Nanobody variants against the molybdopterin synthase sulfur carrier subunit

A tryptophan on a beta strand was the landmark of this site on the molybdopterin synthase sulfur carrier subunit from Actinomycetes. The surrounding surface took in neighbouring strands and a C-terminal tail bearing two prolines and a phenylalanine. All structures and binding outcomes here were predicted by a model, not measured.

Target sequence: MATGRIRYWAAAKEAAGVAEESFEAATLDELMTKITENRAELARVVGRSSFLVDGAPVGLRAHDSVVLGEGVTVEVLPPFAGG

Starting nanobody: EVQLVESGGGLVQPGGSLRLSCAASGRISSNTILAWYRQAPGKGRELVAGIDPDGETAYADSVKGRFTISRDNAKNTLYLQMNSLRPEDTAVYYCAAFEQLAPDSPGGRPELKVYWGQGTLVTVSS

Modelled complex:
């Protein structure tokens, strides 16, 4: 179980209602479950988002295999509209 | 592909200012987040500021009101204006680009391609 911070970008920030928040979780899967609990709009956006863990993309890894370290920062990057 | 080169780091006294630059070579797509990260001794790499393709910015709480991220599309350059610097801002600052690639299927997650610069050292000390 690690304590870290999660940051939300663009549509994810609007859906979460905050730009960032603290969390306690051991894996990315646990984190995604916790942040989407009782947050239907955020769950919808997160389902279409990419993630960074301390600046490294998660890619195609299963979220339950992505272990979070103490003091981790996670970024939620939803699809962006073209510029 | 994109290559990123940071500059502007150095030694500065508390309360001082520095402006970091990140020159990008190659094409930056309209689906790219540009960001500054930093890594202090003994700590992990943390987001300092980012700017998305629509111009929306995000800042770490520790730098809000003191740091400003901006970009100059004509010069293909990302900036970080750092004011009211404190000793705890001492770190190697990295420029990063996170390019979203189209997913293989409609509605799928965009994949990210990540580019990092070499880093530039900022030391804030009296």
């Amino acid at each position: 179980m690690a304590t870290g911070r999660i940051r939300y970008w663009a549509a994810a920030k609007e859906a979460a209602g905050v730009a960032e928040e603290s969390f306690e979780a051991a894996t990315l899967d646990e984190l995604m479950t916790k942040i989407t609990e009782n947050r239907a709009e955020l769950a919808r956006v997160v389902g279409r988002s990419s993630f960074l863990v301390d600046g490294a993309p998660v890619g195609l890894r299963a979220h339950d295999s992505v272990v979070l370290g103490e003091g981790v920062t996670v970024e939620v990057l939803p699809p962006f509209a073209g510029g | 592909e994109v290559q990123l080169v940071e500059s502007g780091g150095g030694l500065v006294q508390p309360g001082g200012s520095l402006r970091l630059s990140c020159a990008a070579s190659g094409r930056i797509s309209s689906n790219t987040i540009l960001a500054w990260y930093r890594q202090a001794p003994g700590k992990g790499r943390e987001l300092v500021a980012g700017i998305d393709p629509d111009g929306e910015t995000a800042y770490a709480d520790s730098v809000k009101g003191r740091f400003t991220i901006s970009r100059d599309n004509a010069k293909n350059t990302l900036y970080l204006q750092m004011n009211s610097l404190r000793p705890e801002d001492t770190a190697v600052y990295y420029c990063a680009a996170f390019e979203q690639l189209a997913p293989d299927s409609p509605g799928g997650r965009p994949e990210l391609k990540v580019y990092w610069g070499q880093g530039t050292l900022v030391t804030v000390s009296s």

Numbering is sequential along each chain, with no antibody scheme applied. In the starting model, the binder's CDR1 and CDR2 met target W9 and F80, its CDR3 covered target S50, L52, P57 and the tail, and its framework reached target R5, R7 and G55. Each variant was built from, and compared with, the best design so far, called the incumbent.

1. A58F enlarged a binder CDR2 alanine that rested on target W9. The modelled interface stayed about level, and the starting design remained the incumbent. The phenylalanine kept W9 and also reached target R7 and A19, while binder Y37 traded its contact with target G55 for a hydrogen bond to E75. Covering more surface was apparently not enough here.

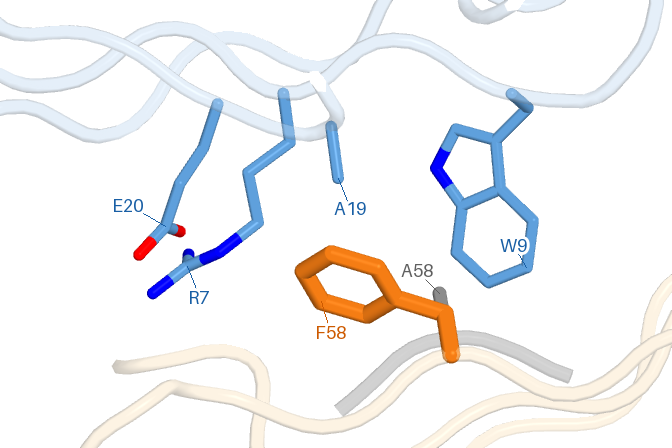
Binder A58F beside target R7, W9, A19 and E20, with the old side chain gray, the new one orange and target residues blue. Throughout, dashed lines are the polar contacts of just the one model drawn; a bond that most other predictions lack is treated as absent in the text.

2. L112M replaced a binder CDR3 leucine seated among target S50, L52, P57 and L77. This was expected to hurt, so leucine stayed. The variant could not be placed reliably on the target, leaving its contacts unknown. A branched leucine may fit this largely hydrophobic patch better than a longer, more flexible methionine.

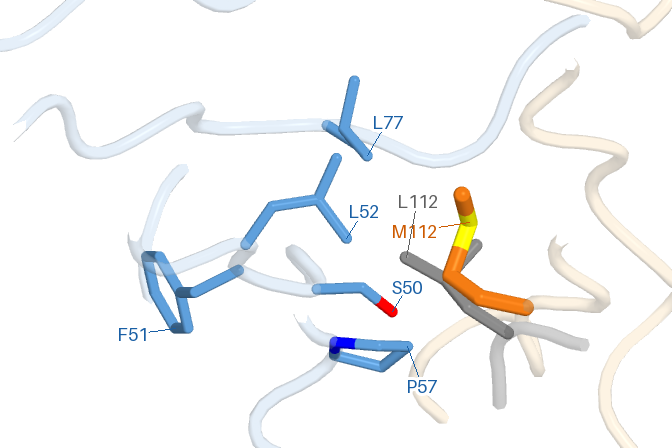
Binder L112M among target S50, F51, L52, P57 and L77.

3. F98L removed a binder CDR3 aromatic ring that lay against target L52. It made little predicted difference and was not kept. Leucine touched both target L52 and L77, although binder R109 lost its hydrogen bonds to the backbone of target V46 and S49. An aliphatic side chain seemed an adequate substitute for the ring.

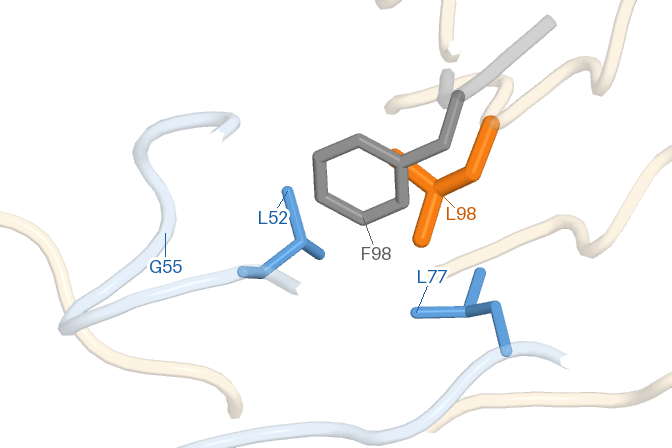
Binder F98L near target L52, G55 and L77.

4. G50E put an acidic side chain on a binder CDR2 glycine that only grazed target W9. The modelled interface deteriorated, and glycine was retained. No dependable binding arrangement emerged. There was probably little room beside the tryptophan, and nearby target E75 may also have repelled the new charge.

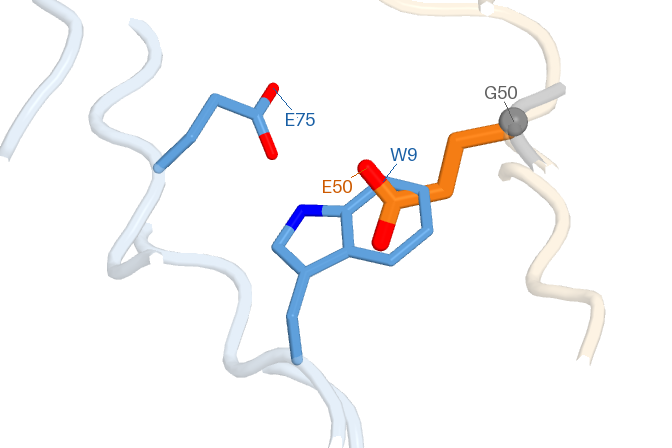
Binder G50E laid onto the earlier design's pose, with target W9 and E75.

5. S30I changed a binder CDR1 serine in marginal contact with target A81. The change was expected neither to help nor to hurt, and the incumbent stood. Isoleucine found no lasting partner on the target, suggesting that added hydrophobic surface had nothing to cover at this edge.

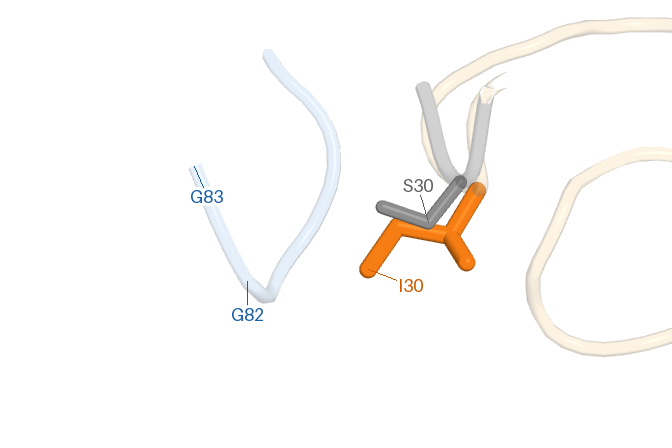
Binder S30I with target G82 and G83.

6. T57L altered a binder CDR2 threonine that had no consistent contact with the target. The modelled interface improved, and this variant became the incumbent. Leucine made no regular contact either. Elsewhere, binder Y37 gained a hydrogen bond to target E75, and binder D61 lost its salt bridge to target R5. That Y37 bond had also appeared in variant 1 without benefit, so the contacts did not explain the gain.

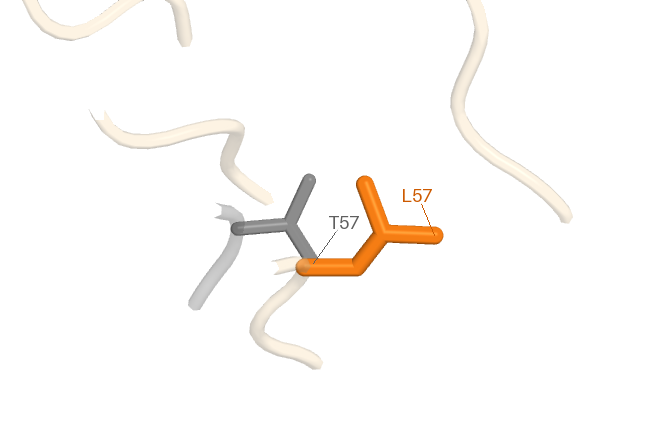
Binder T57L, with no target residue close enough to be drawn.

7. I33E/Q100L/R109Y changed three binder positions. In CDR1, I33 lay against target W9, L77 and F80. In CDR3, Q100 hydrogen-bonded to the backbone of target P78 and F80, and R109 to that of target V46 and S49. The modelled interface deteriorated sharply, and the set was discarded. No trustworthy pose was obtained. Placing a carboxylate among hydrophobic residues and replacing two side chains that bonded to the target backbone were all plausible costs, but their effects could not be separated.

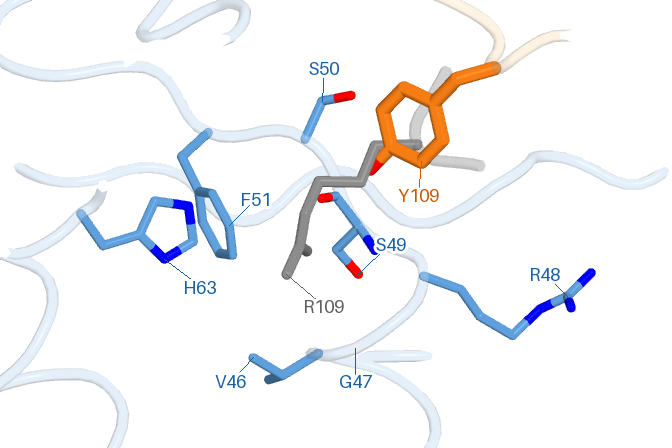
Binder R109Y laid onto the earlier design's pose, with target V46 through F51 and H63.

8. Y59M replaced a binder CDR2 tyrosine that brushed target R7. The prediction hardly moved, so tyrosine stayed. Methionine made no persistent contact, and binder D52 came away from target W9. The tyrosine ring probably contributed little to the interface.

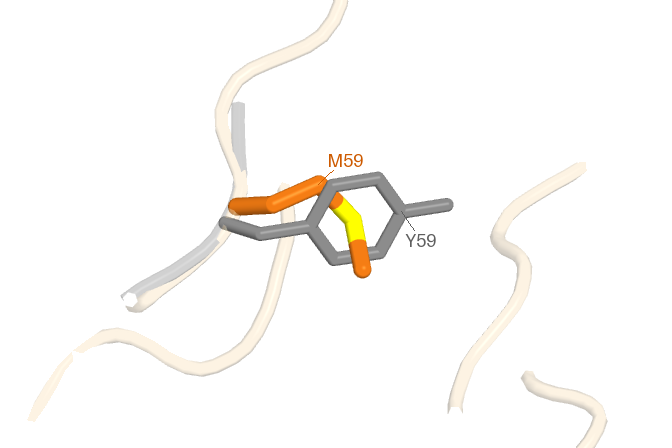
Binder Y59M, with no target residue near enough to show.

9. A58N/F98I changed the binder alanine on target W9 and the binder phenylalanine that now lay against target L52 and L77. Together they were expected to help greatly, and both joined T57L in the incumbent. Binder N58 kept the W9 contact and hydrogen-bonded to the backbone of target Y8, whereas I98 only skimmed the two leucines. Binder Y37 also settled against target E75, and binder D61 regained its salt bridge to target R5. Asparagine may have offered the strand a polar partner that alanine and phenylalanine could not, but neither change was tested alone.

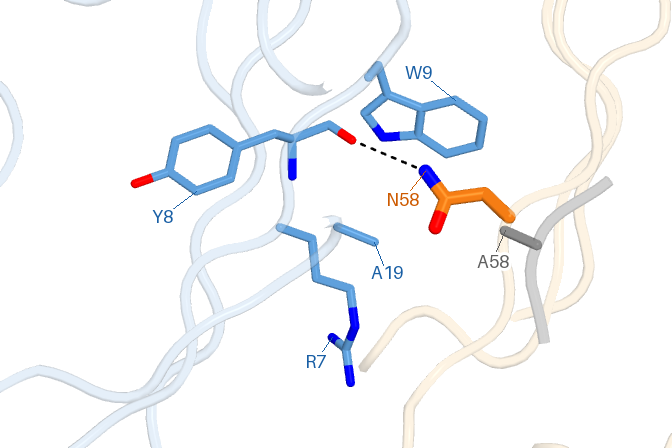
Binder A58N beside target R7, Y8, W9 and A19.

10. I33V/Y59D/P110K involved all three binder loops. I33 contacted target W9, L77 and F80, Y59 just reached target E20, and P110 rested on target P79 while its backbone bonded to target S50. The modelled interface was about as good as before, and the set was not carried forward. Valine kept W9 and F80, aspartate bonded through its backbone to target R7, and lysine kept the S50 bond but lost P79. Main-chain bonds can survive side-chain replacement, which may explain part of this tolerance.

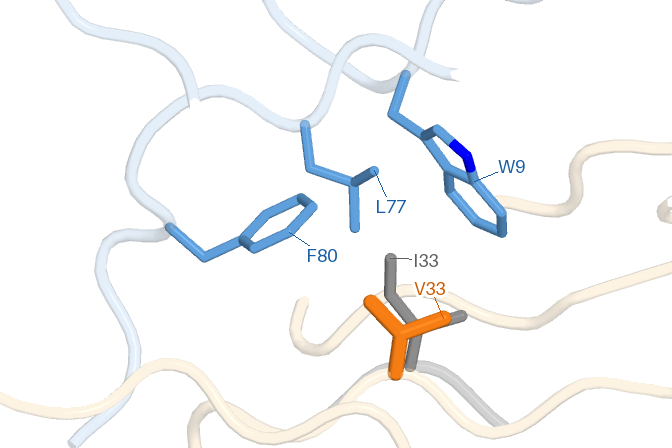
Binder I33V with target W9, L77 and F80.

11. D52F/V114Y introduced aromatic rings at binder D52, which met target W9 from CDR2, and binder V114, which met target P57 from CDR3. The pair was expected to hurt badly and was dropped. The phenylalanine touched target W9, A10 and F80, and the tyrosine touched target L52 and P57. However, binder L112 lost target P57, and binder W116 lost target G55. One or both rings may have made their contacts by displacing well-seated neighbours.

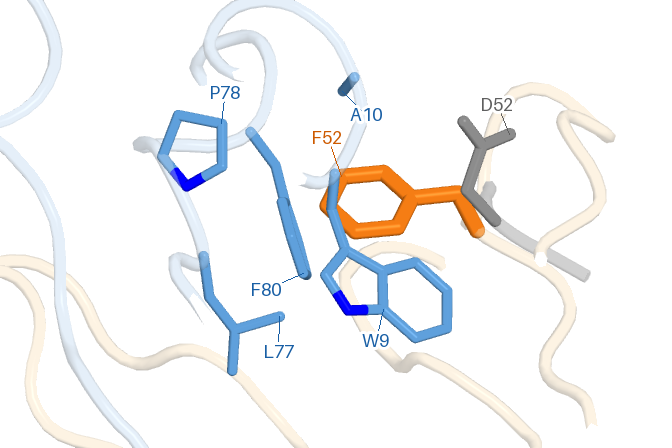
Binder D52F among target W9, A10, L77, P78 and F80.

12. S30R/I33V/L34I fell entirely within the binder's CDR1. Of the old residues, only I33 consistently touched the target, at W9, L77 and F80. The modelled interface improved, and all three changes entered the incumbent. Valine held W9 and F80, binder R30 and I34 had no regular target partners, and binder Q100 gained contact with target P79. A subtle resettling of the loop was possible, but no single change could be credited, particularly as I33V had also been part of the neutral variant 10.

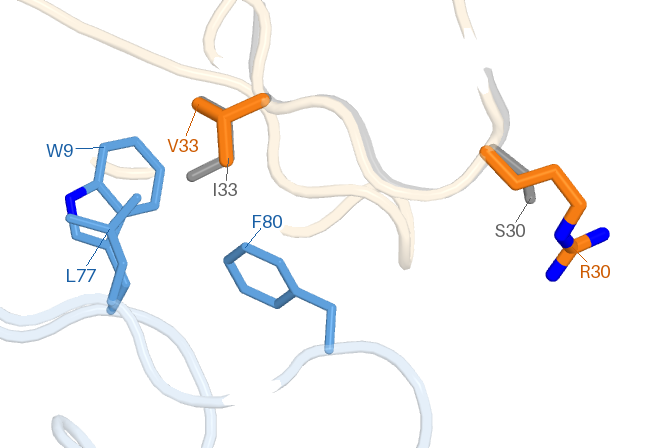
Binder I33V and S30R, with target W9, L77 and F80.

13. N31R/L57Y/L112T changed two peripheral binder residues, N31 in CDR1 near target F80 and A81 and L57 near target K13, along with binder L112 on target S50, L52 and P57. This combination was expected to hurt, and the incumbent held. Arginine bonded to the backbone of target F80 and touched G82, while tyrosine still only grazed K13. Threonine hydrogen-bonded to target S50 but gave up the leucine's packing, and binder R109 lost target F51. Lost hydrophobic contact at binder position 112 was a likely cause, consistent with its sensitivity in variant 2.

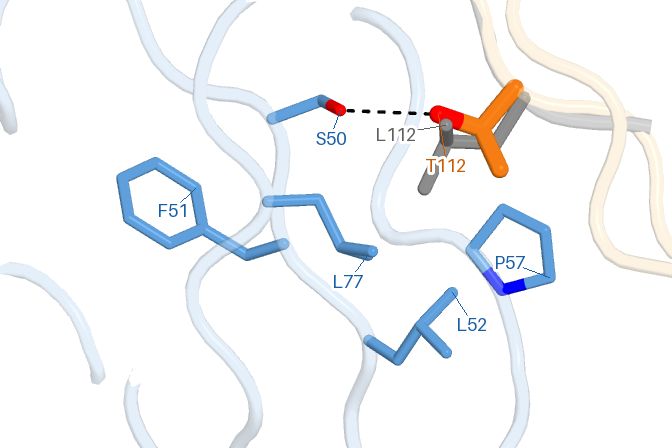
Binder L112T among target S50, F51, L52, P57 and L77.

14. I51K/P53Q altered two binder CDR2 residues, an isoleucine at the fringe of target W9 and a proline against target F80. A large deterioration of the modelled interface followed, and neither change was kept. Both replacements had the same partners as before, but binder N58 lost target W9, while binder I98 and L112 gained target W9 and L77, respectively. The direct contacts explained little. Adding a charge or removing the rigid proline may have disturbed the loop's shape.

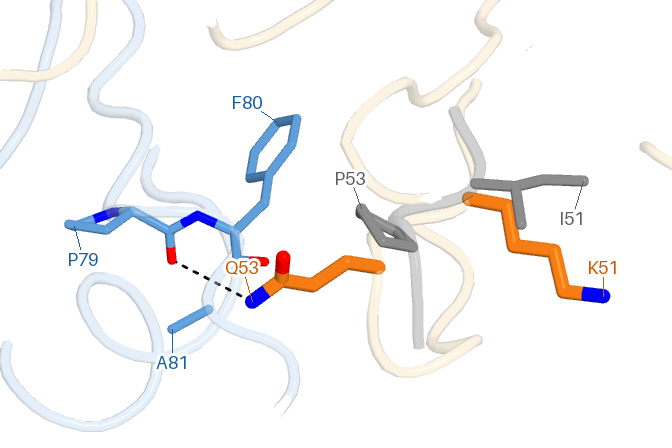
Binder P53Q and I51K, with target P79, F80 and A81.

15. Q100M replaced the binder glutamine that lay on target P79 and F80 and bonded to the backbone of P78 and F80. The predicted outcome was essentially a tie, leaving glutamine in place. Methionine lost the hydrogen bonds but nestled against target L77 and F80, and binder D52 also reached F80. Hydrophobic packing appeared to compensate for the missing polar contacts.

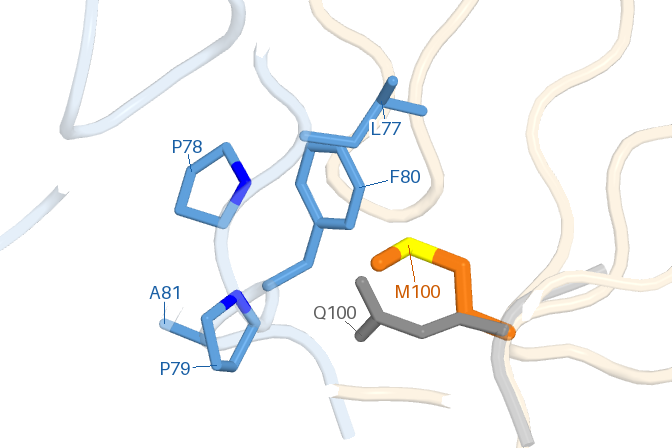
Binder Q100M beside target L77 through A81.

16. V33W/I51V/L57E changed the binder valine on target W9 and F80, plus binder I51 and L57, which lightly touched target W9 and K13, respectively. The set was expected to hurt severely and was rejected. Tryptophan contacted target W9, L77 and F80, while the other two replacements remained marginal, with no salt bridge to K13. Binder D54 gained target F80, but binder Q100 stopped packing against it, and the backbone of binder R45 lost its bond to target T73. The large ring may have wedged the surfaces apart, although the other changes could have contributed.

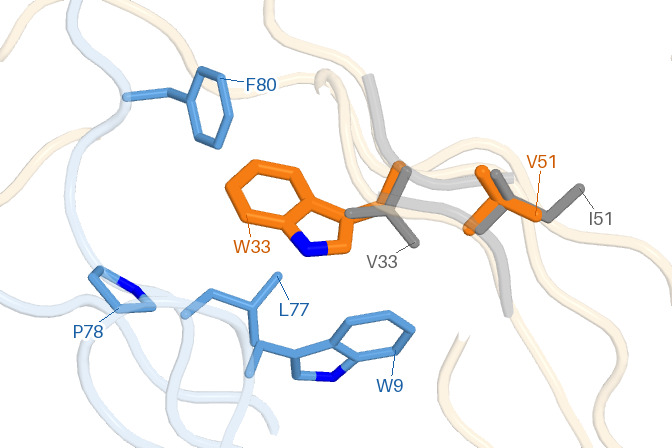
Binder V33W and I51V, with target W9, L77, P78 and F80.

The best design overall was variant 12, which carried S30R/I33V/L34I/T57L/A58N/F98I relative to the start. Its interface was modelled with confidence and predicted to be far better than the starting one.

Final nanobody: EVQLVESGGGLVQPGGSLRLSCAASGRISRNTVIAWYRQAPGKGRELVAGIDPDGELNYADSVKGRFTISRDNAKNTLYLQMNSLRPEDTAVYYCAAIEQLAPDSPGGRPELKVYWGQGTLVTVSS

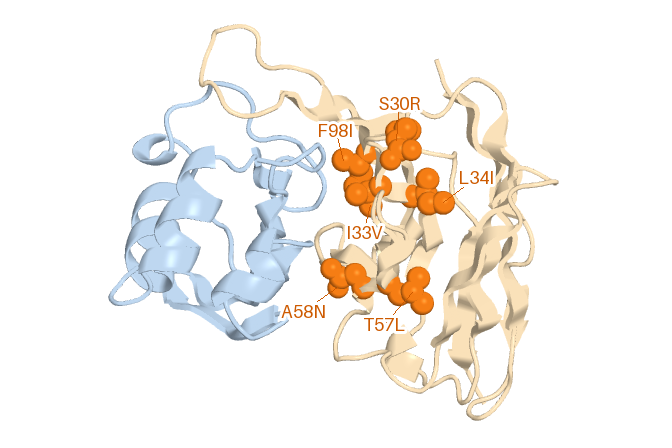
The final complex, with the target pale blue, the binder pale orange and side chains that differ from the start as orange spheres.

The predictions favored a binder that surrounded target W9 and F80 with compact side chains: valine or isoleucine at 33, glycine at 50, and D52, P53 and N58. The largest gain paired binder N58 with I98, although the final model showed N58 resting on target W9 without its earlier bond to Y8. Leucine at binder position 57 was also favored, for no evident structural reason.

In the binder's CDR3, the models preferred leucine at 112 on target S50, L52 and P57, with V114 beside it. Binder R109 bonded to the backbone of target V46 and S49, and the main chain at binder position 110 bonded to target S50. Position 100 could meet the target's tail with either a hydrogen-bonding glutamine or a hydrophobic methionine. The framework took part too, with binder Y37, L47, D61 and W116 meeting target E75, R7, R5 and G55, respectively.

The predictions argued against glutamate at binder position 50 and against replacing L112. With less certainty, because those changes came in groups, they also disfavored charges at 33 and 51, large aromatics at 33, 52 and 114, and the loss of P53 or R109. Side chains that fitted the existing space generally fared better in the models than bulky ones that simply touched more of the target.